An arginine on one strand of the target, a Nudix hydrolase domain-containing protein from Actinomycetes, lay in a binding site lined with glutamates, glycines and hydrophobic side chains. The design set against it was a helical minibinder of 65 residues. Nothing was measured, and all structures and outcomes here came from computational prediction.

Target sequence: MHSSTSPRLRAGVRALVLDEQDRVLLCRFTFDKLDQGPIVVWATPGGGVEPGESMLDALRRELAEEIGLALPDDPPHVWHQEVVRQGHITGYDGVVNDIFLVRTASFTPRGAMTDEELAEEHISGFRWWTQQELTEYRGGDLFAPRALPAMLTTLLAQGPPATPTPTGL

Starting binder sequence: MRTKEEIIEEVEDAVEDDPDLQELWEELEENGQNPYRRILAILYYSYRDGLDSKEIDEELDILDQ

The predicted pose of the binder on its target:
Amino acid sequence: MHSSTSPRLRAGVRALVLDEQDRVLLCRFTFDKLDQGPIVVWATPGGGVEPGESMLDALRRELAEEIGLALPDDPPHVWHQEVVRQGHITGYDGVVNDIFLVRTASFTPRGAMTDEELAEEHISGFRWWTQQELTEYRGGDLFAPRALPAMLTTLLAQGPPATPTPTGL
Amino acid sequence: MRTKEEIIEEVEDAVEDDPDLQELWEELEENGQNPYRRILAILYYSYRDGLDSKEIDEELDILDQ
Repeated sequence: MHSSTSPRLRAGVRALVLDEQDRVLLCRFTFDKLDQGPIVVWATPGGGVEPGESMLDALRRELAEEIGLALPDDPPHVWHQEVVRQGHITGYDGVVNDIFLVRTASFTPRGAMTDEELAEEHISGFRWWTQQELTEYRGGDLFAPRALPAMLTTLLAQGPPATPTPTGL
Repeated sequence: MRTKEEIIEEVEDAVEDDPDLQELWEELEENGQNPYRRILAILYYSYRDGLDSKEIDEELDILDQ
């Protein structure tokens, strides 16, 4: 049965952006306008790797587009997400997302994307979260990855791992 | 474009395979929130640059039919 193929996964890159106080910058993704109220997901900035791009080229492009952050050095690769699911992406069997640790001074996010372009991607805003806010959060919004608060606590305590840590959804 | 039945099956299959999504499903039901819609949003976010952003809005509408 050598003709069976490995899953074809669409590559994405994301940044875990920390300021000098270890606050993390998350994008607010909102799916709403329906009678059942908004769905909010707080997630790391990033996006898909385009044909001909390296992961780090894609990361630099996405950070400039979404939050206006220039990335002068190669950041550590800290987390790895692989999701094999059929039927969501034409031509692919799932996704692989690689997450890099980016330390920076605090700033007000303002990238090359207009507010209209951000809204077309369902991005409704950005927020710096303290570690305490993340660990104490008990509201109805979701984090992506779902375990982000716990994984970030571990990352801050132990530093970047020798190999990227697997994440879930 | 997927049918409502196909979207439901995808969400249920994802939950069946993932204990963290099973826990989320239970929390959502306890809070009176629609588990299908919220788990679809998580699945969409995981794939986001592989889907047209308009596709998630269309699939959420299909779930509401």

The first round replaced E with H at binder position 10 and I with K at position 56, and the pair was predicted to be neutral. In helix 1, H10 kept the glutamate's hydrogen bond to target H88 and added packing against target R85. In helix 4, K56 lay against target F31 and H122 as the isoleucine had, presumably using its hydrocarbon stem. The starting sequence remained the working design.

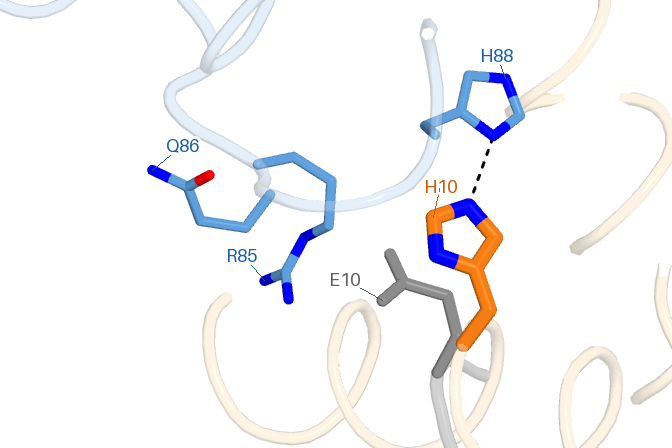
E to H at position 10 near target R85 and H88, with the old side chain gray, the new one orange and target residues blue. These views use one predicted model apiece and draw its polar contacts as dashes; the text counts only contacts that most of the models share.

Next came A to M at position 14 and D to S at position 18, which left the ranking about level. In helix 1, M14 reached target R85, which alanine had only grazed, while S18 in the following loop gave up a marginal contact with target L169. Neither was kept.

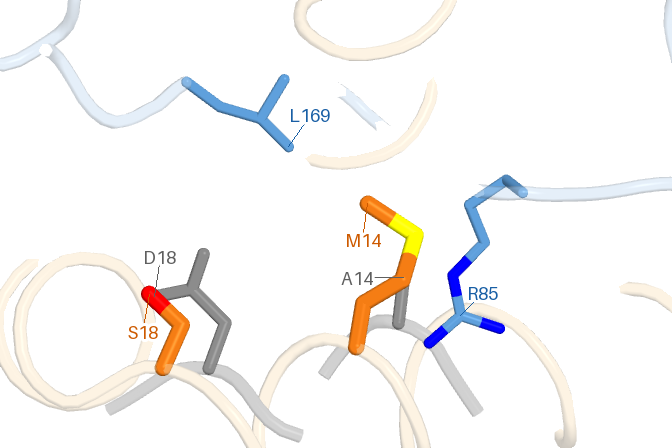
A to M at position 14 and D to S at position 18, with target R85 and L169.

A to Y at position 14 was also predicted to be neutral. The ring reached target V83 and L169, but this extra hydrophobic contact brought no evident advantage, and it was dropped.

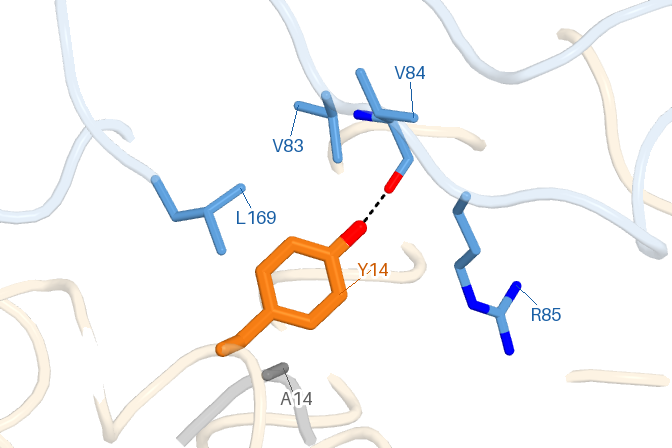
A to Y at position 14, with target V83, R85 and L169.

With A to Q at position 14, expected affinity again hardly moved. Glutamine rested against target R85, much as methionine had. The position seemed to tolerate varied side chains, and alanine stayed.

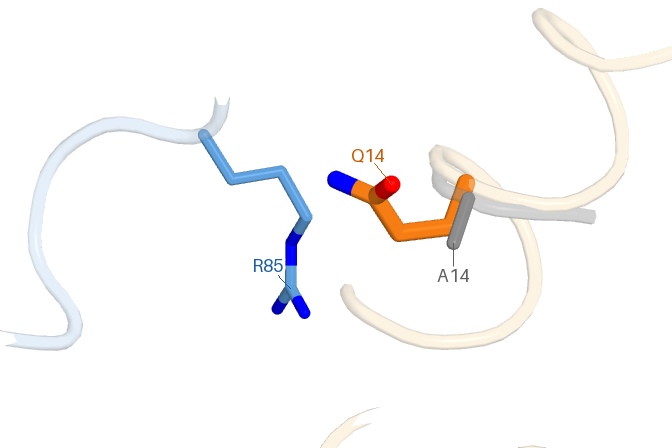
A to Q at position 14, with target R85.

Y to A at position 45, in helix 3, gave a large predicted gain. The tyrosine had hydrogen-bonded to target R14 and the backbone of T44, and lain against F29, A43 and A144. Alanine touched target F29 and V41, and the binder backbone at both 45 and 46 now hydrogen-bonded to target R14. Binder D18 and D20 also picked up target L169 and R146, respectively. The ring had probably been too bulky to let the helix settle, despite its many contacts. This became the working design.

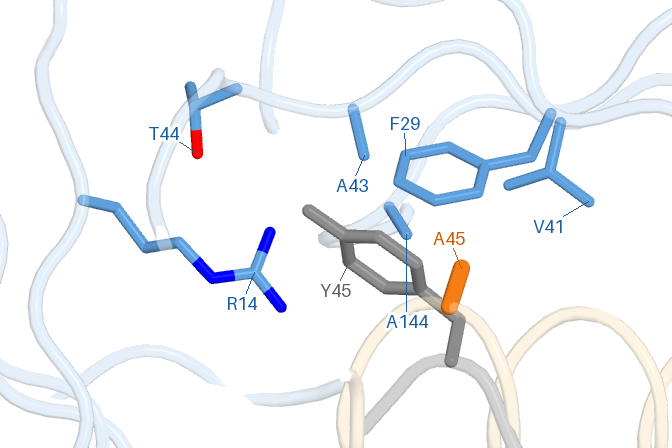
Y to A at position 45, with target R14, F29, V41, A43, T44 and A144.

Next door, S to E at position 46 was expected to reduce affinity. Glutamate kept the backbone hydrogen bonds to target R14 and N97, adding a salt bridge to R14, a hydrogen bond to Q81 and packing on A144 and L169. The cost of burying a larger, charged group may have outweighed these additions. Serine was retained.

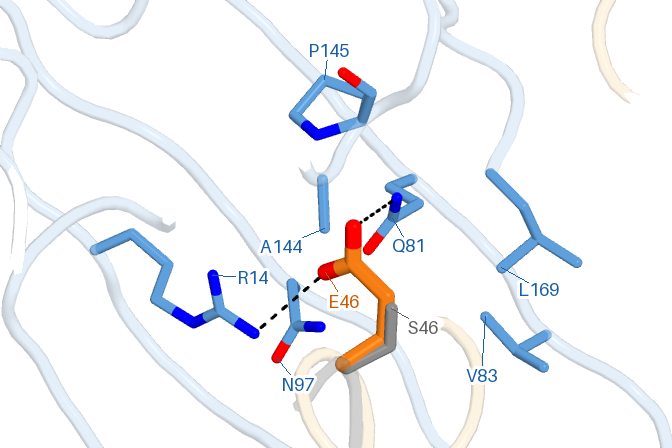
S to E at position 46, with target R14, Q81, N97, A144 and L169.

A to F at position 41, also in helix 3, ranked far lower and was discarded. Alanine had sat against target F31 and I39, and the ring extended this to F29, T30 and V41. However, binder D18 and D20 lost their new contacts, suggesting that the bulk shifted the whole binder.

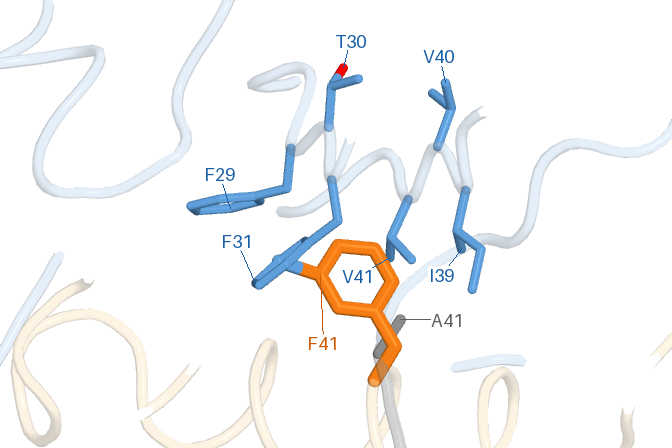
A to F at position 41, with target F29, T30, F31, I39 and V41.

A to R at position 41 brought a large predicted loss as well. Arginine kept target F31 but left I39 for K33 and L34, while in helix 2, binder L21 and L24 came away from target L169 and L142. A flexible side chain apparently fitted no better than a rigid one, so alanine remained.

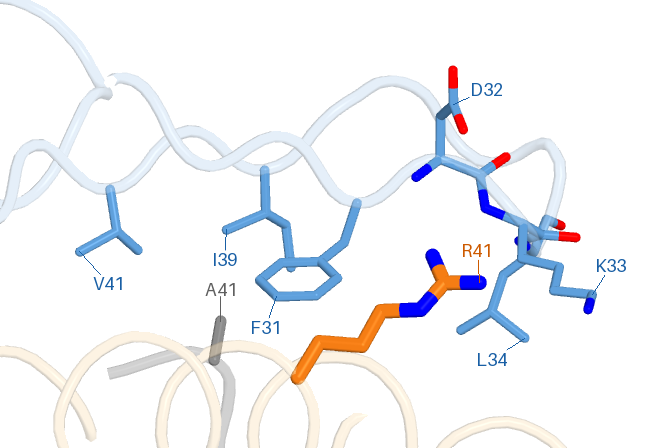
A to R at position 41, with target F31, K33, L34 and I39.

Shortening E to D at position 10 was predicted to be neutral. In the working design, the glutamate only brushed target R85 and H88. Aspartate formed a salt bridge and a backbone hydrogen bond with R85, but such pairings may be worth little where water competes. It was not adopted.

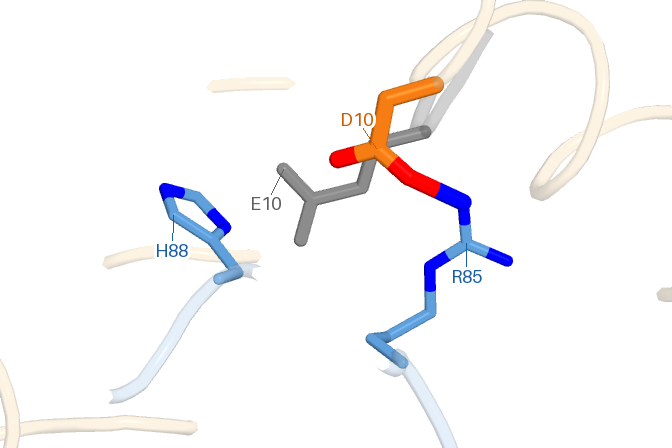
E to D at position 10, with target R85 and H88.

Combining A to S at position 41 with I to R at position 42 was predicted to be strongly deleterious. No reliable bound arrangement emerged, so new contacts could not be read. The original residues had covered target F31, I39, L142 and L169, a hydrophobic surface that plausibly disfavors polar groups. Blame could not be divided, and both were rejected.

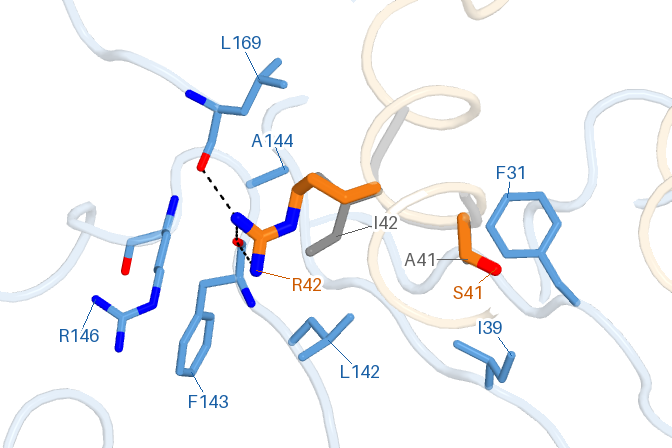
A to S at position 41 and I to R at position 42, with target F31, I39, L142 and L169.

S to Y at position 53, in helix 4, made little difference to the ranking. Serine had scarcely reached target E120 and H122, whereas tyrosine lay against E121 and H122. Binder D57 lost its hydrogen bond to target H122, perhaps offsetting this, and serine stayed.

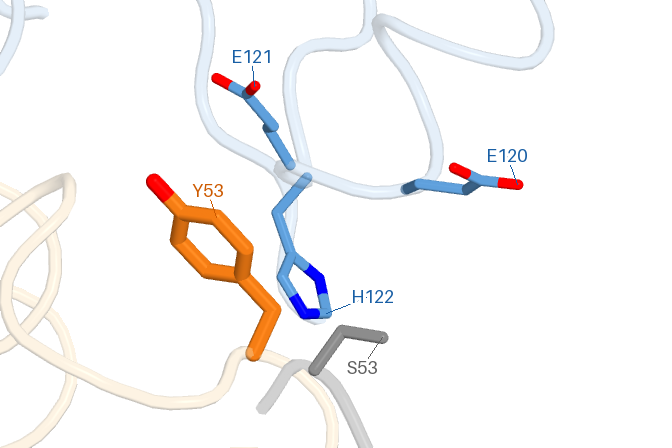
S to Y at position 53, with target E120, E121 and H122.

D to L at position 49, in the loop after helix 3, left expected affinity essentially unchanged. Aspartate had hydrogen-bonded with target R10 and G48 but sat near the like charges of E62 and E121. Leucine simply leaned on R10, so lost bonds and relieved repulsion may have cancelled. It was set aside.

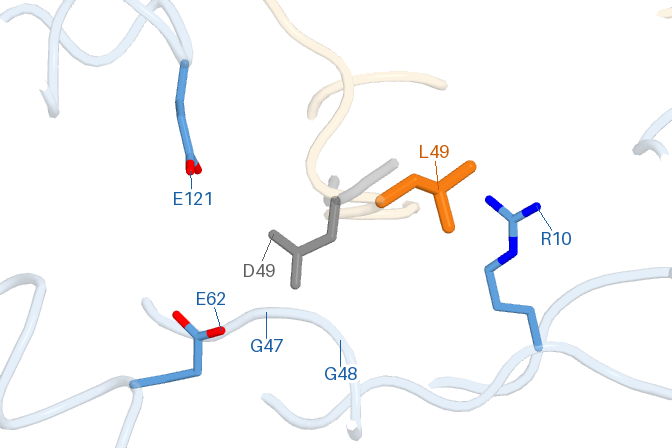
D to L at position 49, with target R10, G48, E62 and E121.

R to K at position 48, together with D to Q at position 61, was expected to enhance affinity. In the loop, K48 kept the salt bridge to target E66 and the hydrogen bond to the G46 backbone. It lost the bridge to target E121 but also the close like-charge approach to R14. In helix 4, Q61 hydrogen-bonded to the backbone of target K33, a residue aspartate had hardly reached. Either change could have helped, and both entered the working design.

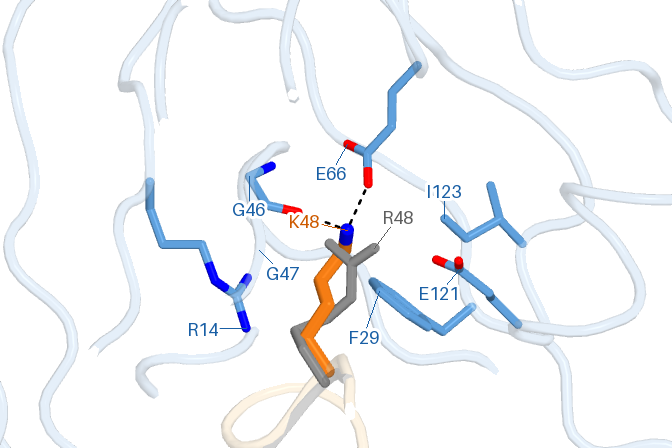
R to K at position 48, with target R14, F29, G46, E66 and E121.

R to V at position 37, in helix 3, produced a predicted gain. Arginine had hydrogen-bonded to target Q36, whereas valine nestled against I39. A compact hydrophobic contact probably served better here than a long, mobile side chain tethered to a loop. Valine was carried forward.

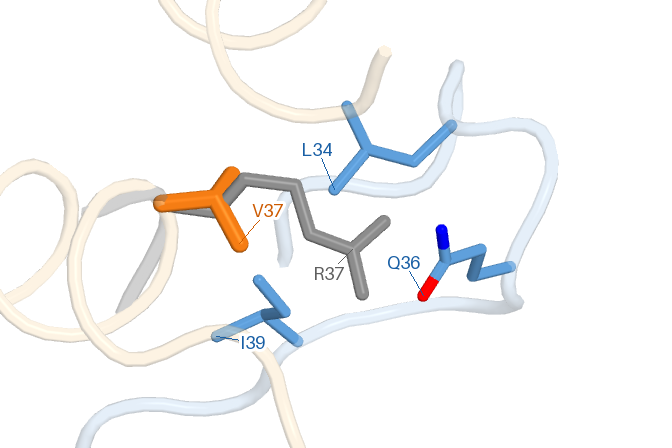
R to V at position 37, with target Q36 and I39.

D to S at position 13, in helix 1, ranked about the same and was not kept. A backbone hydrogen bond to target R85 disappeared and serine found no lasting partner, again suggesting that this edge contributed little.

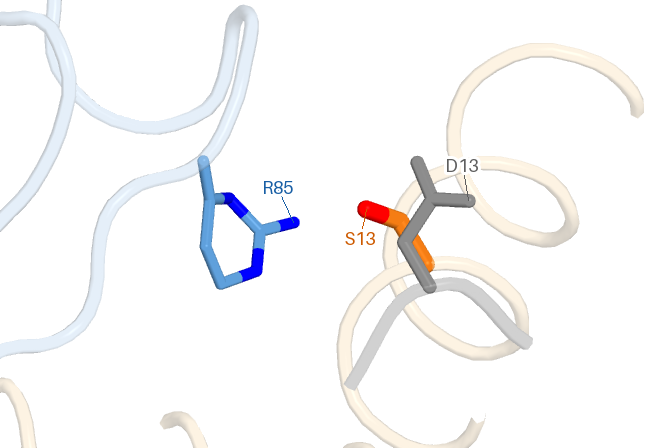
D to S at position 13, with target R85.

Pairing L to K at position 24 with L to E at position 60 led to a large predicted loss. In helix 2, K24 lost target L142 and remained beside the positive R146, whose salt bridge with binder E27 disappeared. In helix 4, E60 put a charge against target F31 where leucine had been. Either mismatch could have been responsible, and both leucines stayed.

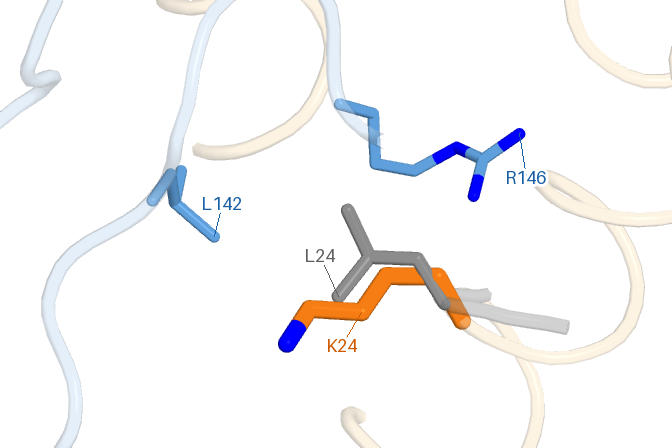
L to K at position 24, with target L142 and R146.

D to N at position 20 and R to H at position 38 were jointly predicted to be neutral. N20 in helix 2 still touched target R146, and H38 in helix 3 still covered target I39 and L142. Neither original charge appeared essential, but the working design stood.

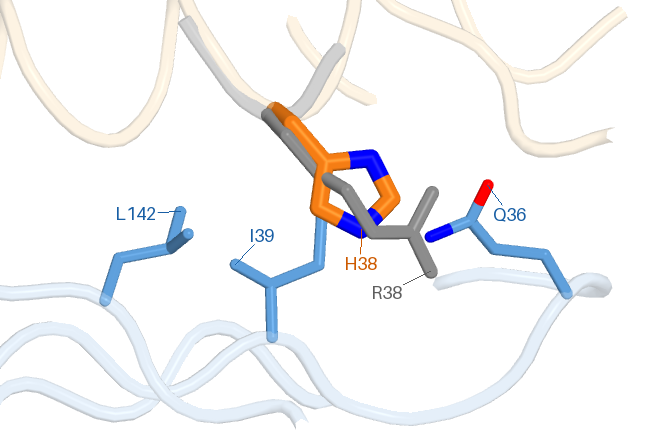
R to H at position 38, with target Q36, I39 and L142.

E to M at position 10 with A to E at position 41 ranked far lower and was discarded. M10 moved from a faint contact with target R85 onto H88, while E41 pressed a carboxylate against target F31, I39 and V41. Binder D18, D20 and L24 all lost contacts. Earlier rounds made position 41 the likelier cause, although this round did not isolate it.

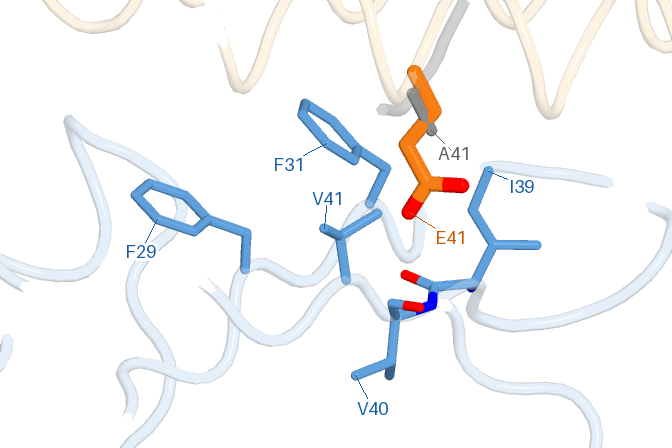
A to E at position 41, with target F31, I39 and V41.

The best design therefore carried Y to A at position 45, R to K at 48, D to Q at 61 and R to V at 37. It ranked far higher than the start, with a confidently predicted interface.

Final binder sequence: MRTKEEIIEEVEDAVEDDPDLQELWEELEENGQNPYVRILAILYASYKDGLDSKEIDEELQILDQ

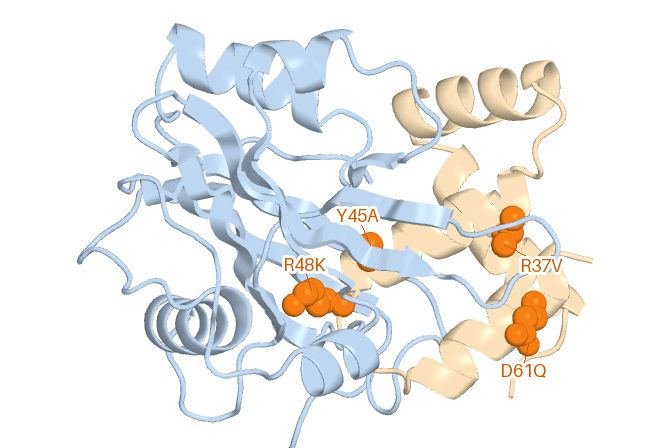
The final complex, with the target pale blue, the binder pale orange and side chains that differ from the start as orange spheres.

For this target, the predictions favored a closely seated helix 3 with small side chains: alanine at 41 against target F31, alanine at 45 against target F29 and V41, and serine at 46, where the binder backbone met target R14 and N97. Around that core they favored valine at 37 on target I39 and, on evidence from paired replacements, hydrophobic residues at 24 and 42 on target L142 and at 60 on target F31. Lysine at 48 near target E66 and glutamine at 61 near target K33 were favored as a pair. Binder positions 10, 13, 14, 49 and 53 tolerated the changes tried without predicted benefit. The models argued against bulk at 41 and 45, glutamate at 46 and charges on the hydrophobic patches, even where a replacement added contacts.